# An antibody Fv against a deltaproteobacterial helix-turn-helix protein

The starting design was an antibody Fv set against the helices and adjoining loops of a DNA-binding HTH domain-containing protein from unclassified Deltaproteobacteria. All structures and binding outcomes here were computed, and none was measured experimentally.

Target sequence: MDSGKTYASAKALERCVSDCEKTVIIHALRRTKGDTTMAAQMLGTTKRSLAGKIHKYEIDCTQFESE

Starting design: VH: EVQLLESGGGLVQPGGSLRLSCAASGFISRHQIMSWVRQAPGKGLEWVSAIRLRGGDTYYADSVKGRFTISRDNSKNTLYLQMNSLRDEDTAVYYCAKLTKGSNGYHASDWGQGTLVTVSS VL: DIQMTQSPSSLSASVGDRVTITCQASQDIDDDLNWYQQRPGKAPKLLIFEVDFLKTGVPSRFSGSGSGTDFTFTISSLQPEDIATYYCQQVERIPLTFGQGTKLEIK

In silico complex, binder last:
Amino acid sequence: MDSGKTYASAKALERCVSDCEKTVIIHALRRTKGDTTMAAQMLGTTKRSLAGKIHKYEIDCTQFESE
Amino acid sequence: EVQLLESGGGLVQPGGSLRLSCAASGFISRHQIMSWVRQAPGKGLEWVSAIRLRGGDTYYADSVKGRFTISRDNSKNTLYLQMNSLRDEDTAVYYCAKLTKGSNGYHASDWGQGTLVTVSS
Amino acid sequence: DIQMTQSPSSLSASVGDRVTITCQASQDIDDDLNWYQQRPGKAPKLLIFEVDFLKTGVPSRFSGSGSGTDFTFTISSLQPEDIATYYCQQVERIPLTFGQGTKLEIK
């Protein structure tokens, strides 16, 4: 049994920020149909930084391909 | 998490045919690309074929073009490799793999345990 | 076809050693390079993709670097469970070719 796995106040803010960031990234990728260059421009970040976030959040970019 | 299970391997004579299956358990999106990779005994990995589950676009290594056919049945979550005109050099363990796309390229994120095909007189 | 050449073909090292494996592509493959581990008798397992991104659950002692045609895979402090054969793979263009592999043994 994981002791200490629930740190509601300490982890709640971190999770909320992460969930929001992931949602914004997915939305940008959907709007650009997976074009990470355009998605990075929409988000005001670099393509490299966006690639790292896609990674961190384990986003499978096949879902954004047309058709 | 996806589990992949290959089957259909066995002993076959040169010139013969064999059909491999790869059953996937768990969720497989129709956007996924599935692949076959083989490994001859004591040798390295060799990419064989891939298929996009949506639309059915197929891709083959030159060494198997015209002899092997990759296909799938999306309703059964199953990938197939039909191998015809088999040769001694086709002897290998055949792995099924699921390809995931990062920001740019694909990578084989999940692998089956393999099924052995032996082509011998 | 893009050929992938790994060096060395095999090596032995002691627990705690820094291990370096190189992979050279015959053409520019940008960052479309993956690394796999295959323990004896087991299926391959993805460690690193897009040159330097670790798959979730992979220990941080594994790392990758490089771009274009020259790539490096490093184990910062070798552990006994790292006995395996390691493969690079380019995914820039079909066929998605693997390197010939590097067999790693513990002294």

Residues are numbered sequentially along each chain, not by an antibody scheme. Heavy-chain CDR-H3 lay along target Asp60, Cys61 and Thr62, while heavy-chain Arg52, Lys101 and Tyr106 converged on target Glu65. Light-chain Phe49 and Phe53 covered target His55, the latter also reaching Ala51 and Gly52. Each trial was compared with the best design so far, called the reference.

## The heavy chain and the acidic tail

The first trial made the heavy-chain swap His31Asp, where histidine had packed on target Gln63. Predicted binding was about the same, and the swap was dropped. Aspartate kept that contact but brought a like charge near target Glu67.

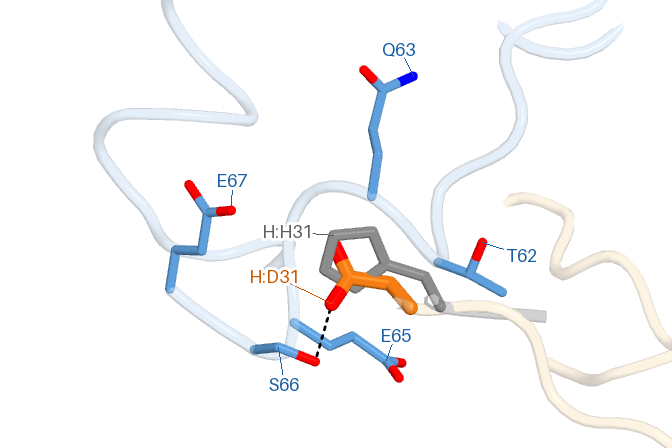
Heavy-chain His31Asp near target Gln63 and Glu67, with the old side chain gray, the new one orange and target residues blue. Here and below, any dashes link polar atoms that lie close in one sampled model; some don't hold up in repeat predictions, and the text doesn't count them.

In heavy-chain Arg52Thr/Asn104Leu, the arginine had formed a salt bridge with target Glu65, and the asparagine had grazed Thr36 and Lys47. The pair was predicted to bind worse and could not be placed reliably. Losing the bridge was a plausible cause, though neither swap was tested alone.

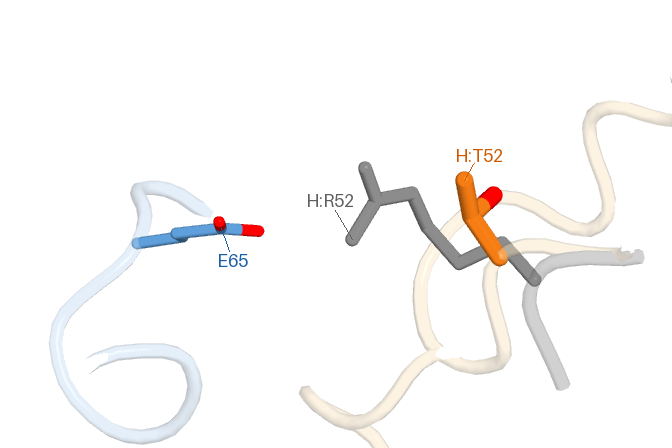
Heavy-chain Arg52Thr with target Glu65.

Heavy-chain Gly55Ser/Ser103Ala changed a glycine without steady contacts and a serine resting on target Ala51. This design was predicted to bind better and became the reference. Heavy-chain Ser55 made no steady contact, whereas Ala103 packed on target Ala51 and Ile54 and hydrogen-bonded through its backbone to His55. A small nonpolar group may have suited this patch, but credit could not be divided.

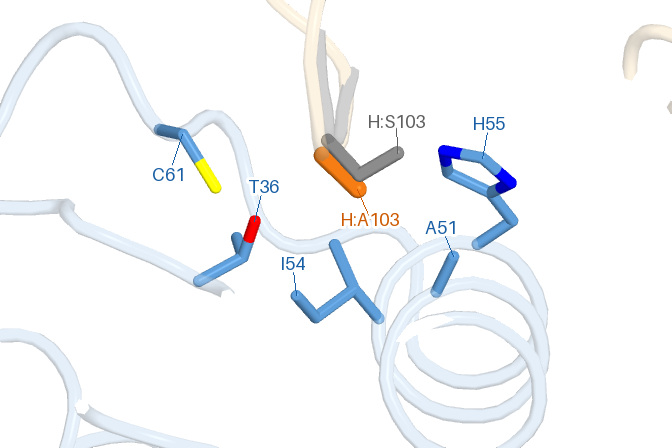
Heavy-chain Ser103Ala among target Ala51, Ile54 and His55.

## CDR-H3 and the light-chain flank

Light-chain Asp31Tyr replaced a residue with no lasting hold on the target. The prediction hardly moved, and the reference stood. Tyrosine packed on target Arg48, and light-chain Glu50 gained a backbone hydrogen bond to it, without evident benefit.

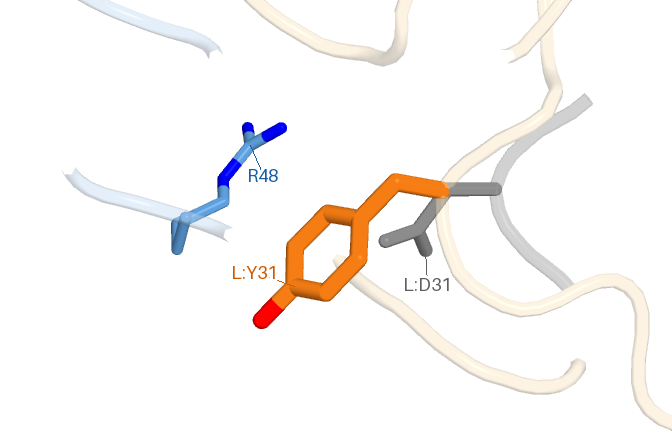
Light-chain Asp31Tyr beside target Arg48.

Heavy-chain Lys101Leu removed a lysine that had bridged to target Glu65, packed on Cys61 and Thr62, and bonded backbone to backbone with Cys61. Far worse binding was predicted, with no dependable pose. Leucine lacked both charge and reach, which suggested that the site needed a long, basic side chain.

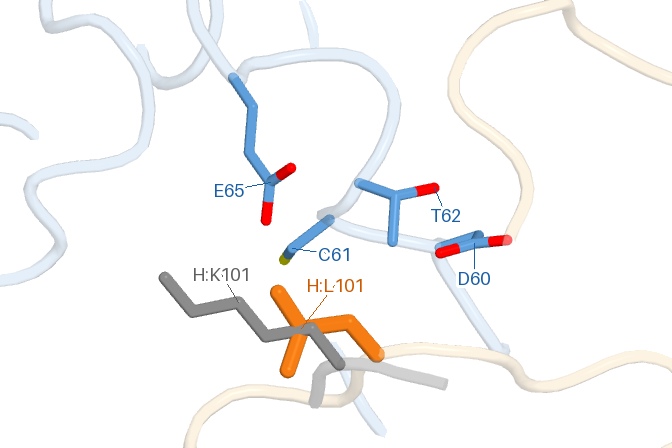
Heavy-chain Lys101Leu with target Asp60, Cys61, Thr62 and Glu65.

The next trial combined heavy-chain Gly102Arg with light-chain Asp52Asn. The glycine had brushed target His55 and Cys61, and the aspartate had paired with Arg48. The variant was predicted to bind worse, and its position was uncertain. Crowding by arginine or loss of the salt bridge could have been responsible.

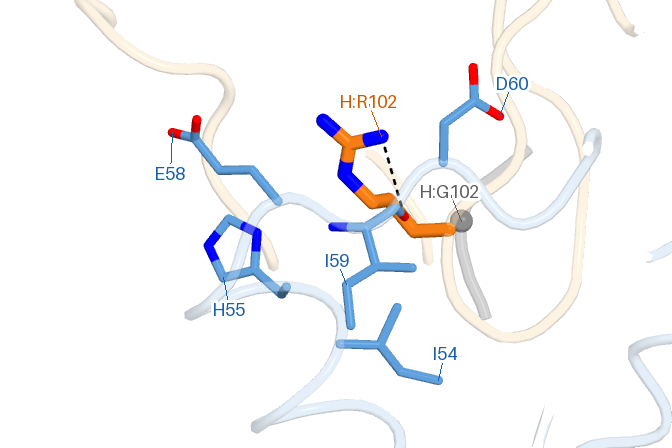
Heavy-chain Gly102Arg near target Ile54, His55 and Asp60.

Heavy-chain Thr100Phe/Asn104Tyr replaced a threonine lying on target Asp60 and an asparagine hydrogen-bonded to Thr36. Predicted to bind better, it became the reference. Phenylalanine covered target Ile59 and Asp60, tyrosine lay against Lys47, Arg48 and Ala51, and heavy-chain Ala103 gained packing and a backbone hydrogen bond at target Thr36. Together the rings probably buried more surface.

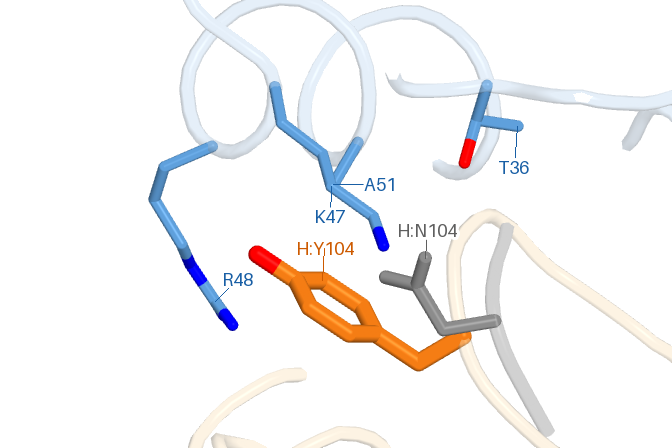
Heavy-chain Asn104Tyr with target Thr36, Lys47, Arg48 and Ala51.

Heavy-chain Lys101His was then paired with light-chain Phe53Ile. The lysine had engaged target Asp60, Cys61 and Glu65, and the phenylalanine had spanned Arg48, Ala51, Gly52 and His55. The result was predicted to bind far worse and found no convincing orientation. Short, largely neutral histidine was probably a poor partner for glutamate, although the missing phenyl ring may also have mattered.

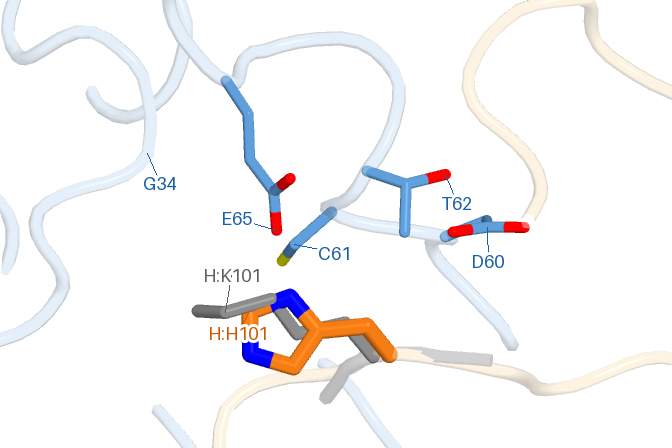
Heavy-chain Lys101His near target Asp60, Cys61 and Glu65.

Light-chain Asp31Tyr was tried again, now that the aspartate formed a salt bridge with target Arg48. This time the design was predicted to bind better, and it took over as the reference. Tyrosine again packed on Arg48. The contacts did not explain the different outcome, though heavy-chain Tyr104 now lay against the same arginine and may have helped enclose it.

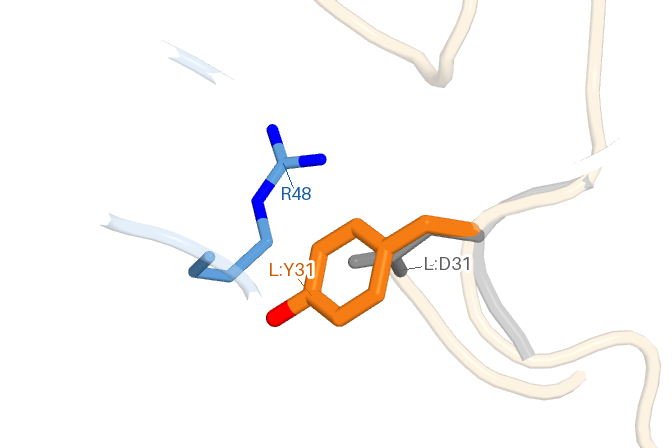
Light-chain Asp31Tyr against target Arg48.

Heavy-chain Arg52Tyr with light-chain Phe53Val altered a salt-bridge partner of target Glu65 and the ring stretching from Arg48 to His55. The prediction was for far worse binding, and no trustworthy complex emerged. Lost charge, reduced helix coverage or both could account for this.

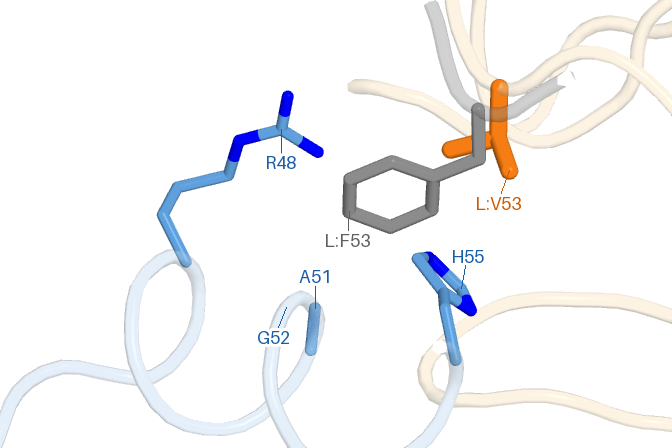
Light-chain Phe53Val with target Arg48, Ala51, Gly52 and His55.

Heavy-chain Lys101Arg replaced a lysine that, in this reference, made backbone bonds to target Asp60 and Cys61 and packed on Cys61, Thr62 and Glu65. Arginine was predicted to bind better and was carried forward. It kept the backbone bonds, formed a salt bridge with Glu65 and hydrogen-bonded to the backbone of target Gly34. Its broad guanidinium group apparently served both partners at once.

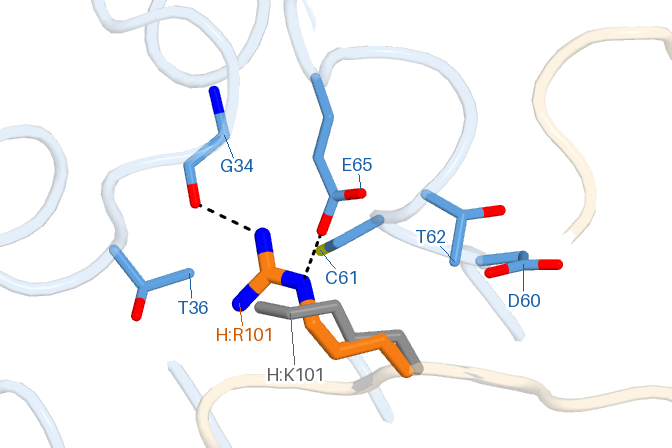
Heavy-chain Lys101Arg among target Gly34, Asp60, Cys61 and Glu65.

## The helical face and the interface rim

In heavy-chain Tyr104Pro with light-chain Thr56Ile, the tyrosine had packed on target Lys47 and Arg48, and the threonine had hydrogen-bonded to Glu58. This combination was predicted to bind far worse, with no settled pose. Proline removed an aromatic surface and may have distorted CDR-H3, while isoleucine lacked the hydroxyl.

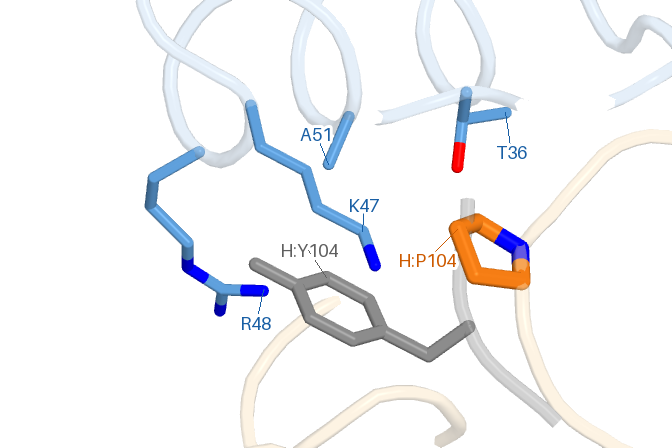
Heavy-chain Tyr104Pro, laid onto the earlier design's pose, near target Lys47 and Arg48.

Heavy-chain His31Asp was revisited, with histidine still on target Gln63. Predicted binding again stayed roughly level, leaving the reference unchanged. Aspartate retained Gln63 and hydrogen-bonded to target Ser66, but heavy-chain Arg54 and Ser55 lost touch with target Glu67, perhaps cancelling any gain.

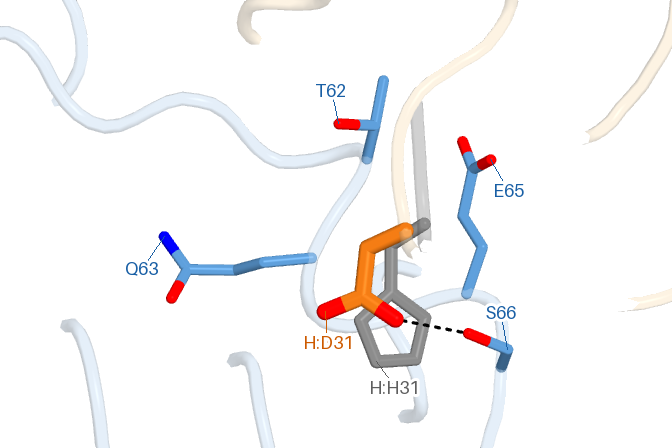
Heavy-chain His31Asp near target Gln63 and Ser66.

Heavy-chain Ala103Asn accompanied light-chain Tyr31Phe. The alanine had sat against target Thr36 and Ala51, and the tyrosine against Arg48. Binding was predicted to be far worse, and the Fv could not be docked with confidence. A larger, polar residue may not have fitted between the helices, but the lost tyrosine hydroxyl could not be excluded.

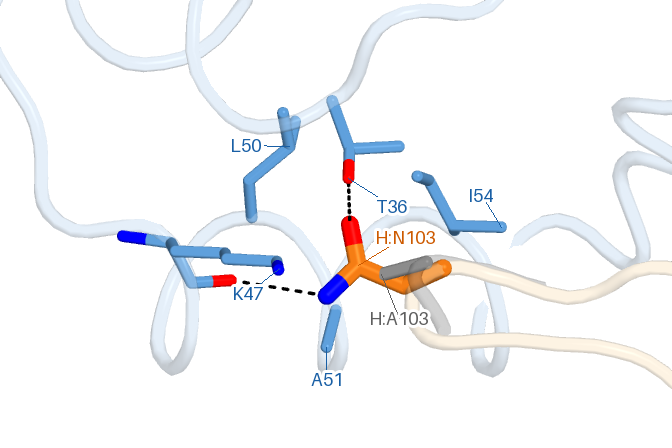
Heavy-chain Ala103Asn among target Thr36, Ala51 and Ile54.

Light-chain Phe49Pro/Asp52Pro changed a ring on target His55 and a salt-bridge partner of Arg48. The double swap was predicted to bind worse. Each proline only skimmed the former partner, and light-chain Glu50 and Phe53 also lost target Arg48, suggesting a disturbed CDR-L2.

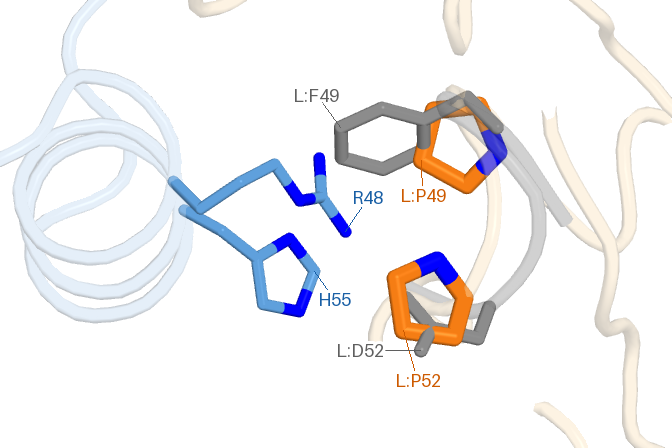
Light-chain Phe49Pro/Asp52Pro with target Arg48 and His55.

Heavy-chain Arg52Asn/Tyr104Trp exchanged residues that had bridged to target Glu65 and packed on Lys47 and Arg48, respectively. Worse binding was predicted. Asparagine scarcely reached Glu65. Tryptophan covered target Lys47, Arg48 and Ala51, but light-chain Glu50 and Phe53 lost Arg48. Either the missing charge or the bulkier ring could have been at fault.

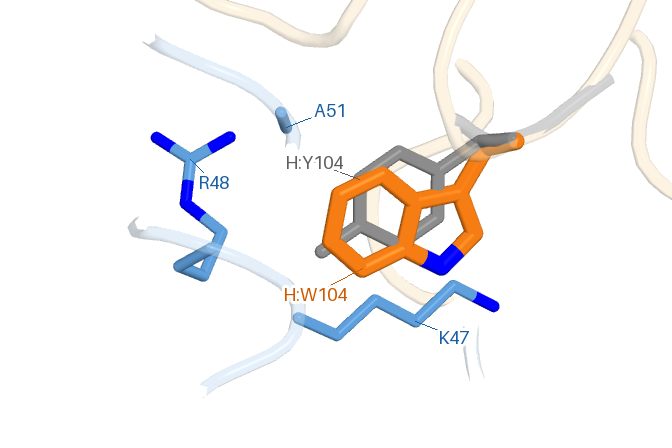
Heavy-chain Tyr104Trp against target Lys47, Arg48 and Ala51.

Heavy-chain His31Arg/Arg101Glu replaced the histidine on target Gln63 and the arginine linking Gly34, Asp60, Cys61 and Glu65. The variant was predicted to bind far worse and had no credible placement. Repulsion between the new glutamate and these acidic residues was the likeliest reason, although the swap was not isolated.

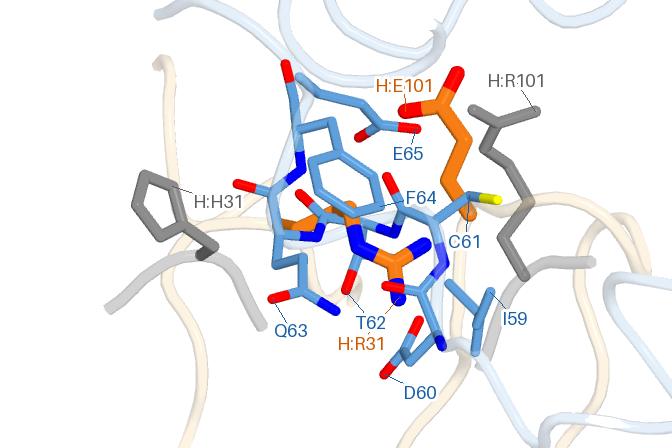
Heavy-chain His31Arg/Arg101Glu, laid onto the earlier design's pose, near target Asp60, Gln63 and Glu65.

Heavy-chain His31Tyr was combined with light-chain Pro95Ser. The histidine had touched target Gln63, while the proline had no steady contact. The pair was predicted to bind better and became the reference. Tyrosine spread over target Asp60, Thr62 and Gln63, and heavy-chain Ile33 and Arg101 gained packing on Thr62, although some contacts elsewhere lapsed. Serine stayed clear of the target, so broader ring packing was a plausible but unproven explanation.

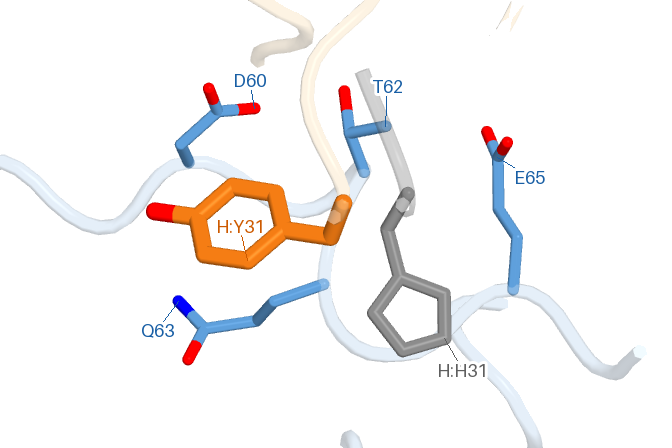
Heavy-chain His31Tyr with target Asp60, Thr62 and Gln63.

## The interface as a whole

The best design carried heavy-chain His31Tyr/Gly55Ser/Thr100Phe/Lys101Arg/Ser103Ala/Asn104Tyr and light-chain Asp31Tyr/Pro95Ser. It was predicted to bind far better than the start, with a confidently modelled interface.

Final design: VH: EVQLLESGGGLVQPGGSLRLSCAASGFISRYQIMSWVRQAPGKGLEWVSAIRLRSGDTYYADSVKGRFTISRDNSKNTLYLQMNSLRDEDTAVYYCAKLFRGAYGYHASDWGQGTLVTVSS VL: DIQMTQSPSSLSASVGDRVTITCQASQDIDYDLNWYQQRPGKAPKLLIFEVDFLKTGVPSRFSGSGSGTDFTFTISSLQPEDIATYYCQQVERISLTFGQGTKLEIK

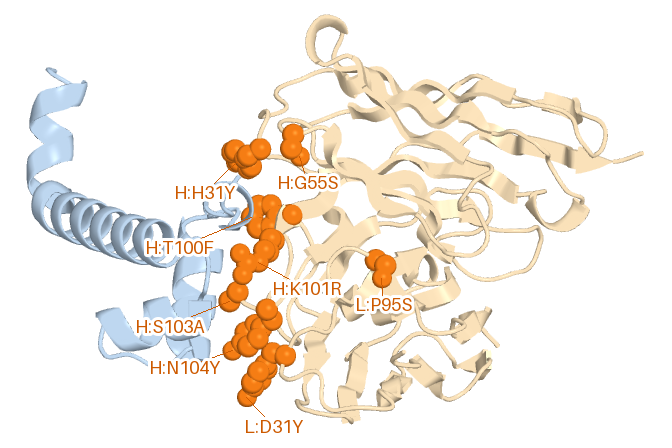
The final complex, with the target pale blue, the binder pale orange and side chains differing from the start as orange spheres.

The predictions favored positive charge facing target Glu65, from heavy-chain Arg52 and, most clearly, Arg101, which also made backbone bonds to target Asp60 and Cys61. They favored aromatic cover from heavy-chain Tyr31 and Phe100 along target Ile59 to Gln63, and from heavy-chain Tyr104 and light-chain Tyr31, Phe49 and Phe53 along the helix from Lys47 to His55. Light-chain Asp52 supplied a countercharge to target Arg48, and small heavy-chain Ala103 fitted against target Thr36 and Ala51.

The predictions argued against neutral or acidic residues at heavy-chain 101 and 52, larger ones at heavy-chain 102 and 103, branched aliphatics at light-chain 53, and prolines at contact positions. Apart from leucine at heavy-chain 101, these cautions rested on paired swaps and were correspondingly less certain.